The target is the bacterial large ribosomal subunit protein uL5.

Target sequence: MSRLKDKYLNEMVPKMQEEFGIKNVLAAPKLSKVVINVGIGDAKDNSAVIEEITKNLAVLSGQKPKVAKAKKSISGFKLSKGQPVGVVVTLHGERMYNFLDKLVSVVLPKVRDFRGLSTQSFDSQGNYSVGLKEQAIFPEVSFQGPTVGGRIRGMEISLVTTAKDKEQSKRLLELLGVPFKKD

Starting nanobody binder, numbered sequentially along the chain: ELQLVESGGGLVQAGGSLTVSCAASGRTYLILAMAWSRQAPGKERELVAGISNFGDTKYADTVKGRFTISRDNAKNTLYLQMNSLKPEDTAMYYCAALRLNERNPDEANEYWGQGTQVTVSG

Here is the predicted structure of the unmutated complex.
Amino acid sequence: MSRLKDKYLNEMVPKMQEEFGIKNVLAAPKLSKVVINVGIGDAKDNSAVIEEITKNLAVLSGQKPKVAKAKKSISGFKLSKGQPVGVVVTLHGERMYNFLDKLVSVVLPKVRDFRGLSTQSFDSQGNYSVGLKEQAIFPEVSFQGPTVGGRIRGMEISLVTTAKDKEQSKRLLELLGVPFKKD
Amino acid sequence: ELQLVESGGGLVQAGGSLTVSCAASGRTYLILAMAWSRQAPGKERELVAGISNFGDTKYADTVKGRFTISRDNAKNTLYLQMNSLKPEDTAMYYCAALRLNERNPDEANEYWGQGTQVTVSG
């Protein structure tokens, strides 16, 4: 059992039940899934770059990602049917907790001039998104050699929760070790 | 579901400036890119400017140097600053988003707002 899953079940659930007045333990806010995506914009016609992105995301997430494609022509973005638009992986369970632990304990401390994550990146459903400008801050990726096409690629990490609102979601993520900026 | 609401349109004199904005609400994660498109009466809708979730921008040749697209990811708001406006810029301006399908994330969907009217007189 991962460290964070253990902490969630044994320490955080009782604490959040008290703090938010939650009677049913199953109603406590929880992390539902982690979705990681990498946009492939300028590389959509380059299969070697798409394969590199896919390989790197598989290594850092511990799970094989999928290439997201336009299912229909998308006129607003001038995309043809079947064109790649991104590479995505969705993590649940142990892989989800292990990835989050690595993110907060290893990766985020390596971000240049890191002052904490913004408290304004929550959606109306209590989900949180963080953008990382470089994949190379993950130790697994730093041994891949030069990028194909010479472009540094970032990623977006979405923390999907069952929280009712920002207040519950922020508290859940704080207890999981997510480092928010202080006000 | 993801909802897009434009605002900030109006009447402005030629040579003037105007900012239009687009508020994204609801399920706003998994957005890969956002864009502004416009449609003048009797013409086809055209892409004006686009921005990726990492800040890469594109502009139509007709607006380069006059328009600036920007996105506040924390507030899920898209902006278009329009300077040196011309009567030819008169159109309904639409916000668009490209978002990964939540159930089947190997697919992407296009979302549109209802538009905001920009009218340039003179």

All structures and binding effects described here are computed, not measured.

## Step 1: Positions 56 and 105

The binder takes two mutations, aspartate 56 to isoleucine in CDR2 and proline 105 to glutamate in CDR3. Asp56 forms a salt bridge with target Arg151, and Pro105 rests against target Val88. Predicted binding holds steady.

Ile56 loses the bridge, while Glu105 pairs with target Lys33 and hydrogen-bonds to target Thr90, so loss and gain may cancel. The parent, meaning the best design so far, is replaced only by an improvement and stays unchanged.

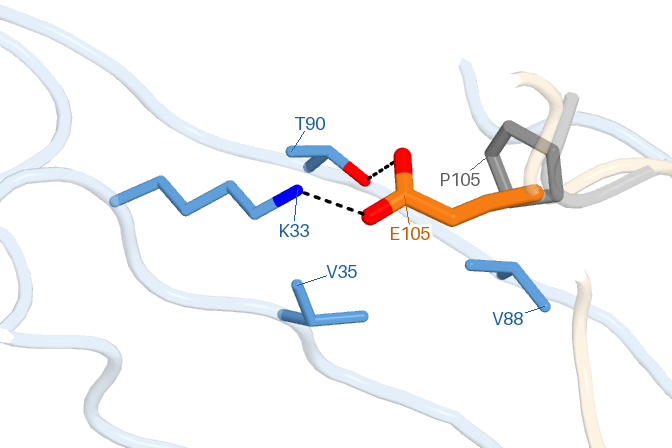
Proline 105 to glutamate near target Lys33, Val88 and Thr90, with the old side chain gray, the new one orange and target residues blue. Throughout, dashed lines are the polar contacts of just the one model drawn; the text goes by what most predictions agree on, which may be fewer bonds.

## Step 2: Positions 29 and 53

Binder Tyr29 in CDR1 lies against target Asn127, Ser158 and Val160, while Asn53 in CDR2 grazes target Asn37 and Glu156. When you mutate tyrosine 29 to phenylalanine and asparagine 53 to glutamine, predicted affinity falls.

The binder shifts, Gln53 meets target Gly39, and Phe29 finds no stable partner. The tyrosine hydroxyl may help seat CDR1, although either mutation could be responsible.

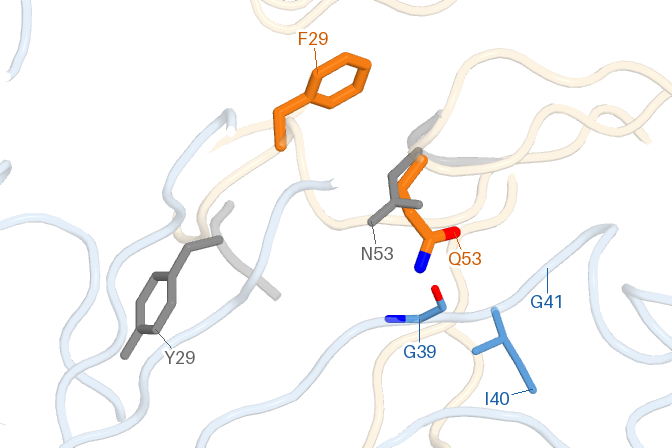
Tyrosine 29 to phenylalanine and asparagine 53 to glutamine, with target Gly39, Ile40 and Gly41 and the old binder overlaid on the new pose.

## Step 3: Position 98

Leu98 in the binder's CDR3 nestles among target Ile74, Phe77 and Val85. Following mutation of leucine 98 to tyrosine, modelled affinity decreases relative to the parent.

Tyr98 keeps only Ile74, and the binder moves, drawing its Ala35 and Ala96 off target Phe77. The ring is probably too bulky for this hydrophobic patch.

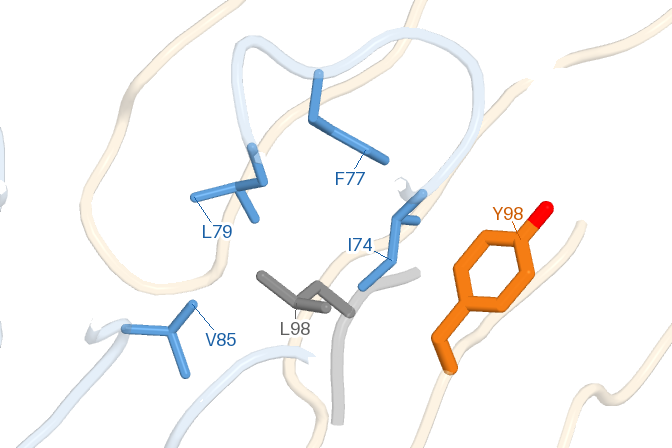
Leucine 98 to tyrosine among target Ile74, Phe77 and Val85.

## Step 4: Positions 105 and 106

In CDR3, Pro105 touches target Val88, while Asp106 touches target Lys66 and hydrogen-bonds, backbone to backbone, with target Lys69. Proline 105 to valine and aspartate 106 to methionine leave computed binding flat against the parent.

The new residues preserve these contacts, plausibly because valine is also compact and nonpolar and a backbone bond needs no particular side chain.

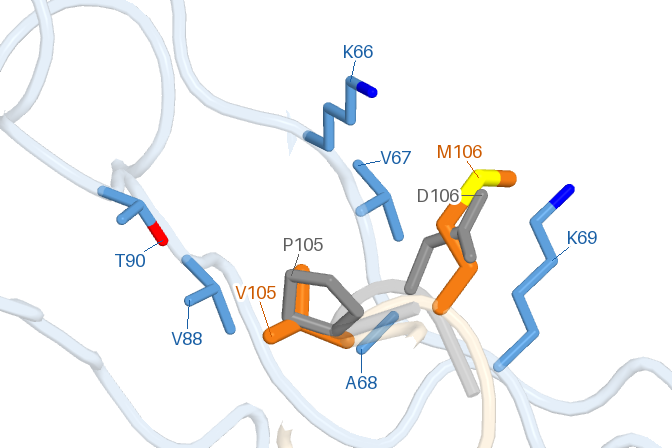
Proline 105 to valine and aspartate 106 to methionine beside target Lys66, Lys69 and Val88.

## Step 5: Position 33

Binder Ala33 in CDR1 contacts target Phe77. Alanine 33 to methionine is predicted to leave complex formation unaffected.

Met33 meets the same ring and gains no partner, so its extra length apparently adds little.

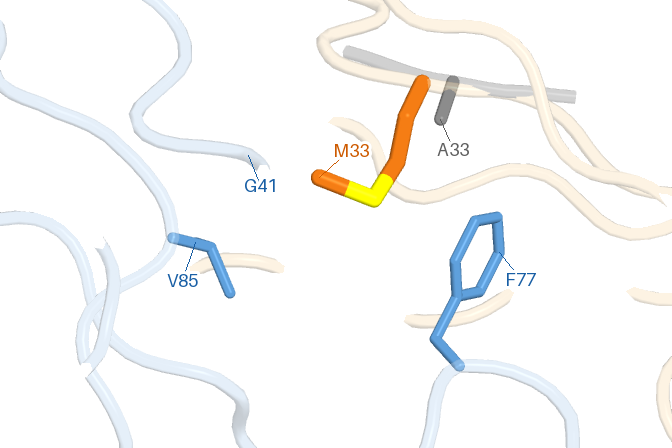
Alanine 33 to methionine beside target Phe77.

## Step 6: Positions 105 and 110

This step tries proline 105 to isoleucine and glutamate 110 to methionine in CDR3. Pro105 touches target Val88; Glu110 touches target Ile74 and hydrogen-bonds to the backbone of target Gly76. Binding holds steady, according to the model.

Ile105 adds target Val35, and Met110 trades the hydrogen bond for contact with target Phe77. Nonpolar packing may offset the lost bond.

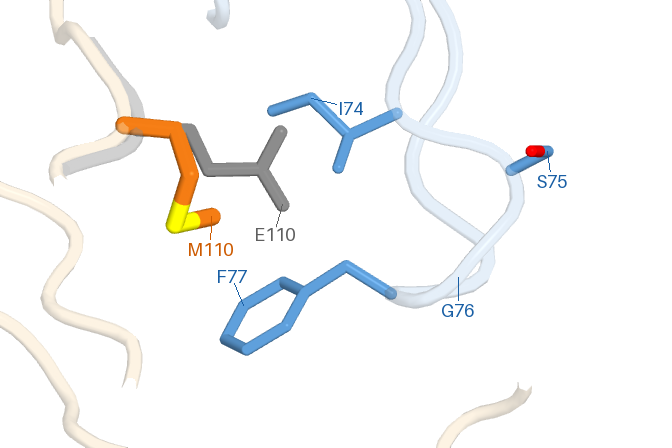
Glutamate 110 to methionine near target Ile74, Gly76 and Phe77.

## Step 7: Position 110

The parent still has Glu110 against target Ile74 and Gly76. When you mutate glutamate 110 to arginine, expected affinity falls.

Arg110 keeps Ile74 but loses the hydrogen bond. Methionine also loses it in step 6 without a net penalty, so a likelier cause is positive charge beside the target loop bearing Lys71 and Lys72.

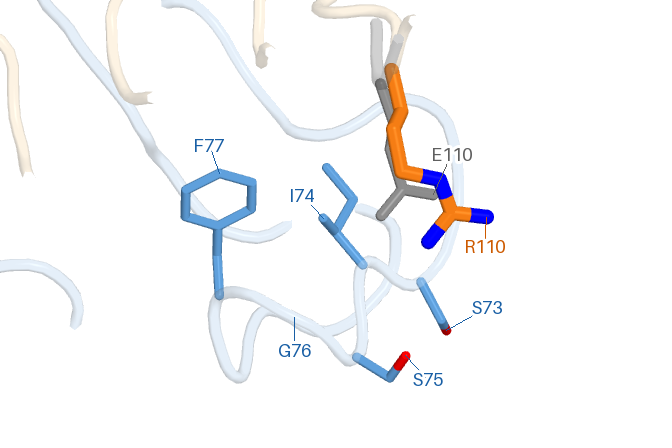
Glutamate 110 to arginine near target Ile74 and Gly76.

## Step 8: Position 101

Binder Asn101 in CDR3 has no lasting contact with the target. Following mutation of asparagine 101 to serine, predicted affinity is maintained.

Ser101 is equally unengaged, which probably explains the tolerance.

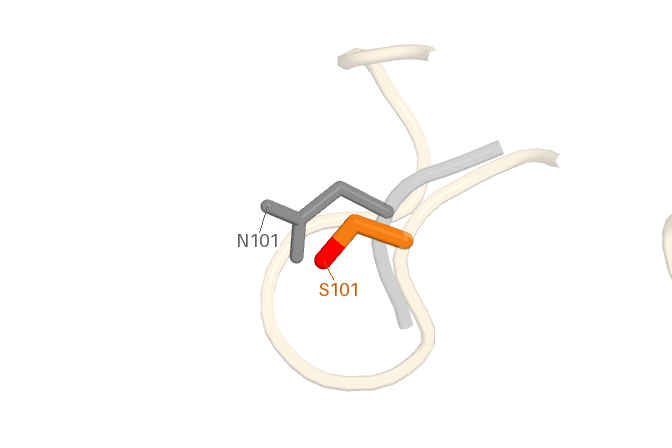
Asparagine 101 to serine, with no target residue near enough to draw.

## Step 9: Positions 100 and 109

In CDR3, Leu100 lies against target Asn37 and Val88, while Asn109 has no regular partner. Leucine 100 to asparagine and asparagine 109 to aspartate bring computed binding up, and this design becomes the parent.

Asn100 keeps Val88, and Asp109 brushes target Lys71, a complementary charge. Elsewhere, binder Ser37 and Leu47 engage target Gly76, and binder Glu102 pairs with target Lys33. These gains may outweigh losses such as binder Ala33 leaving target Phe77, but this step cannot apportion credit between the mutations.

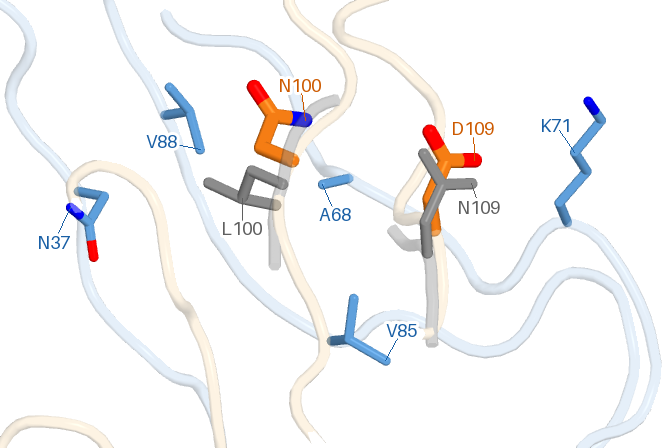
Leucine 100 to asparagine and asparagine 109 to aspartate with target Asn37, Lys71 and Val88.

## Step 10: Positions 98 and 106

Binder Leu98 now contacts target Phe77 and Val85, and Asp106 retains its backbone bond to target Lys69. Leucine 98 to isoleucine with aspartate 106 to tyrosine is predicted to strongly disfavor complex formation.

The binder cannot be placed reliably, so no contacts explain the result. Given steps 3 and 4, altered branching at position 98 is a suspect, but Tyr106 cannot be excluded.

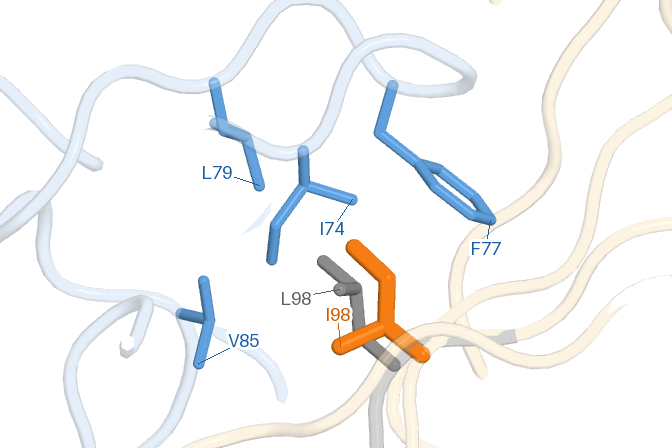
Leucine 98 to isoleucine with target Phe77 and Val85.

## Step 11: Position 30

This step tries leucine 30 to glycine in CDR1, removing a side chain that touches target Val35. Modelled binding rises, and the mutation joins the parent.

The Gly30 backbone hydrogen-bonds to target Glu156, binder Tyr29 takes over Val35, and binder Asp109 forms a salt bridge with target Lys71. Glycine's small size and flexibility probably let the loop settle closer to the target's strands.

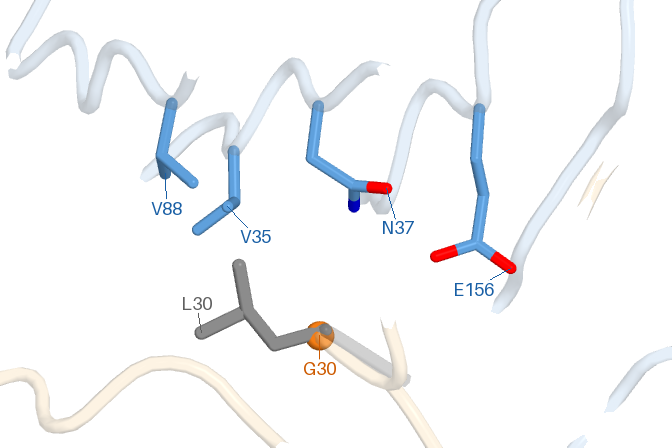
Leucine 30 to glycine near target Val35 and Glu156.

## Step 12: Position 101

Binder Asn101 still lacks a stable target partner. When you mutate asparagine 101 to glutamate, predicted affinity falls.

Glu101 only skims target Lys71. Despite added contacts elsewhere in CDR3, binder Asn53 loses a hydrogen bond it makes to target Asn37 in the parent. Unlike serine, the longer, charged residue may disturb the fit indirectly.

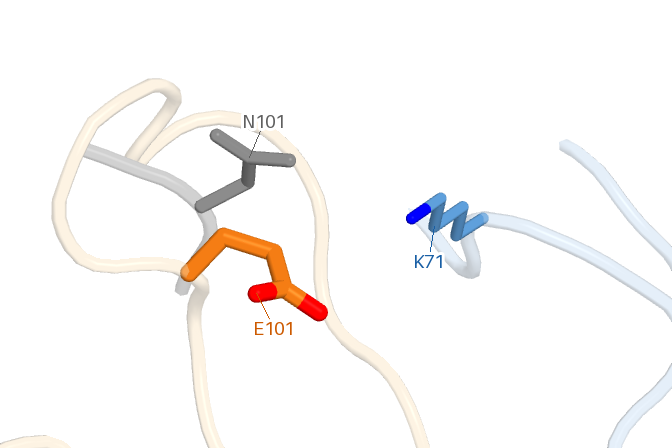
Asparagine 101 to glutamate near target Lys71.

## Step 13: Positions 53 and 99

Binder Asn53 hydrogen-bonds to target Asn37 and the Gly39 backbone, whereas Arg99 in CDR3 makes no persistent contact. Following asparagine 53 to glutamine and arginine 99 to glycine, computed affinity decreases sharply.

Gln53 keeps both bonds, but binder Ser37 and Leu47 lose contacts at target Gly76 and Phe77. Glycine may loosen CDR3, or the longer glutamine may displace the binder; neither is tested alone.

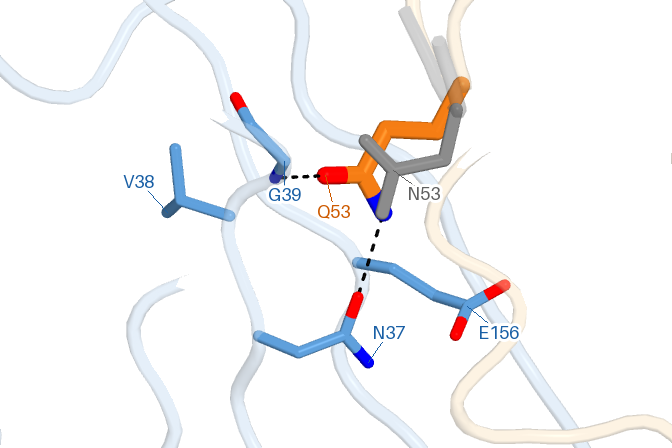
Asparagine 53 to glutamine beside target Asn37, Val38 and Gly39.

## Step 14: Position 100

Binder Asn100 rests on target Val88. Reverting asparagine 100 to leucine sends predicted binding down against the parent.

Leu100 regains target Asn37, but binder Tyr29 leaves target Val35, and binder Ser37 and Leu47 leave target Gly76. Because Asp109 remains, this isolates a benefit of Asn100, which perhaps lets the rest of the interface seat better.

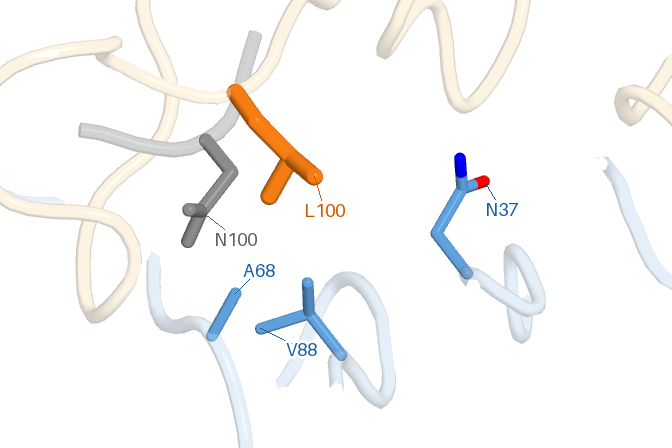
Asparagine 100 to leucine beside target Asn37 and Val88.

## Step 15: Position 26

Binder Gly26 in CDR1 lightly touches target Asp123 and Ser124. Glycine 26 to histidine is expected to disfavor complex formation.

His26 makes similarly faint contact, extending to target Gln125. The contacts do not explain the decline, though the loop may need glycine's backbone freedom.

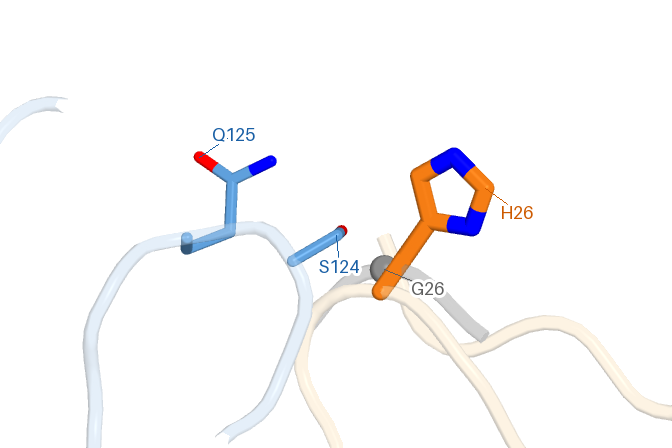
Glycine 26 to histidine near target Ser124 and Gln125.

## Step 16: Position 29

This step tries tyrosine 29 to leucine, replacing a binder ring that spans target Val35, Asn127, Ser158 and Val160. Predicted binding drops steeply.

No dependable binding arrangement emerges. Leucine presumably cannot cover the surface that the broad, flat tyrosine does.

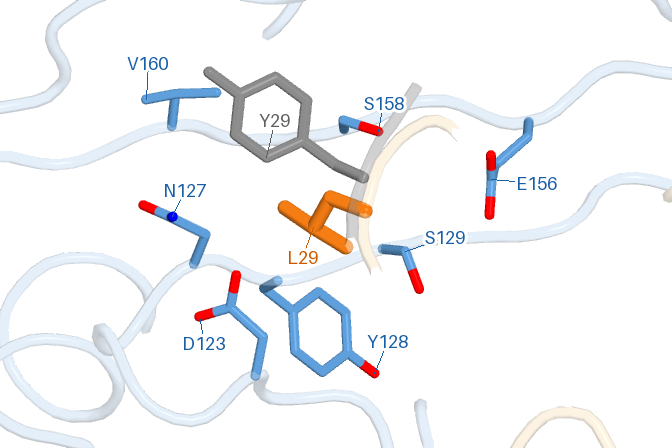
Tyrosine 29 to leucine with target Asn127, Ser158 and Val160.

## What the target favors

The best design comes from step 11 and is predicted to bind far better than the start. It carries leucine 30 to glycine, leucine 100 to asparagine and asparagine 109 to aspartate.

Final sequence: ELQLVESGGGLVQAGGSLTVSCAASGRTYGILAMAWSRQAPGKERELVAGISNFGDTKYADTVKGRFTISRDNAKNTLYLQMNSLKPEDTAMYYCAALRNNERNPDEADEYWGQGTQVTVSG

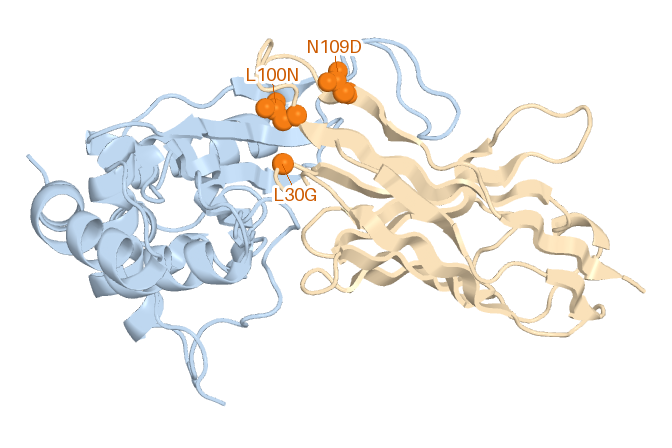
The final complex, with the target pale blue, the binder pale orange and the mutated side chains as orange spheres.

Against the target's strands, the predictions favor tyrosine at binder position 29, glycine at 30 and asparagine over leucine at 100. Target Phe77 is surrounded by binder Ala35, Leu47, Ala96 and Leu98, with leucine the preferred shape at 98. The binder's backbone at 106 and 108 bonds to target Lys69, and its Asn53 to target Asn37 and Gly39. Acidic binder residues at 56, 102, 109 and 110 complement target Arg151, Lys33, Lys71 and Lys72, respectively.

The predictions tolerate methionine at binder position 33 and several side chains at 105. They argue against replacing Tyr29, adding bulk at 26 or 98, placing glutamate at 101 or arginine at 110, and combining Gln53 with Gly99. Overall, they favor keeping the anchoring side chains and giving them small or polar neighbors that appear to let the loops settle.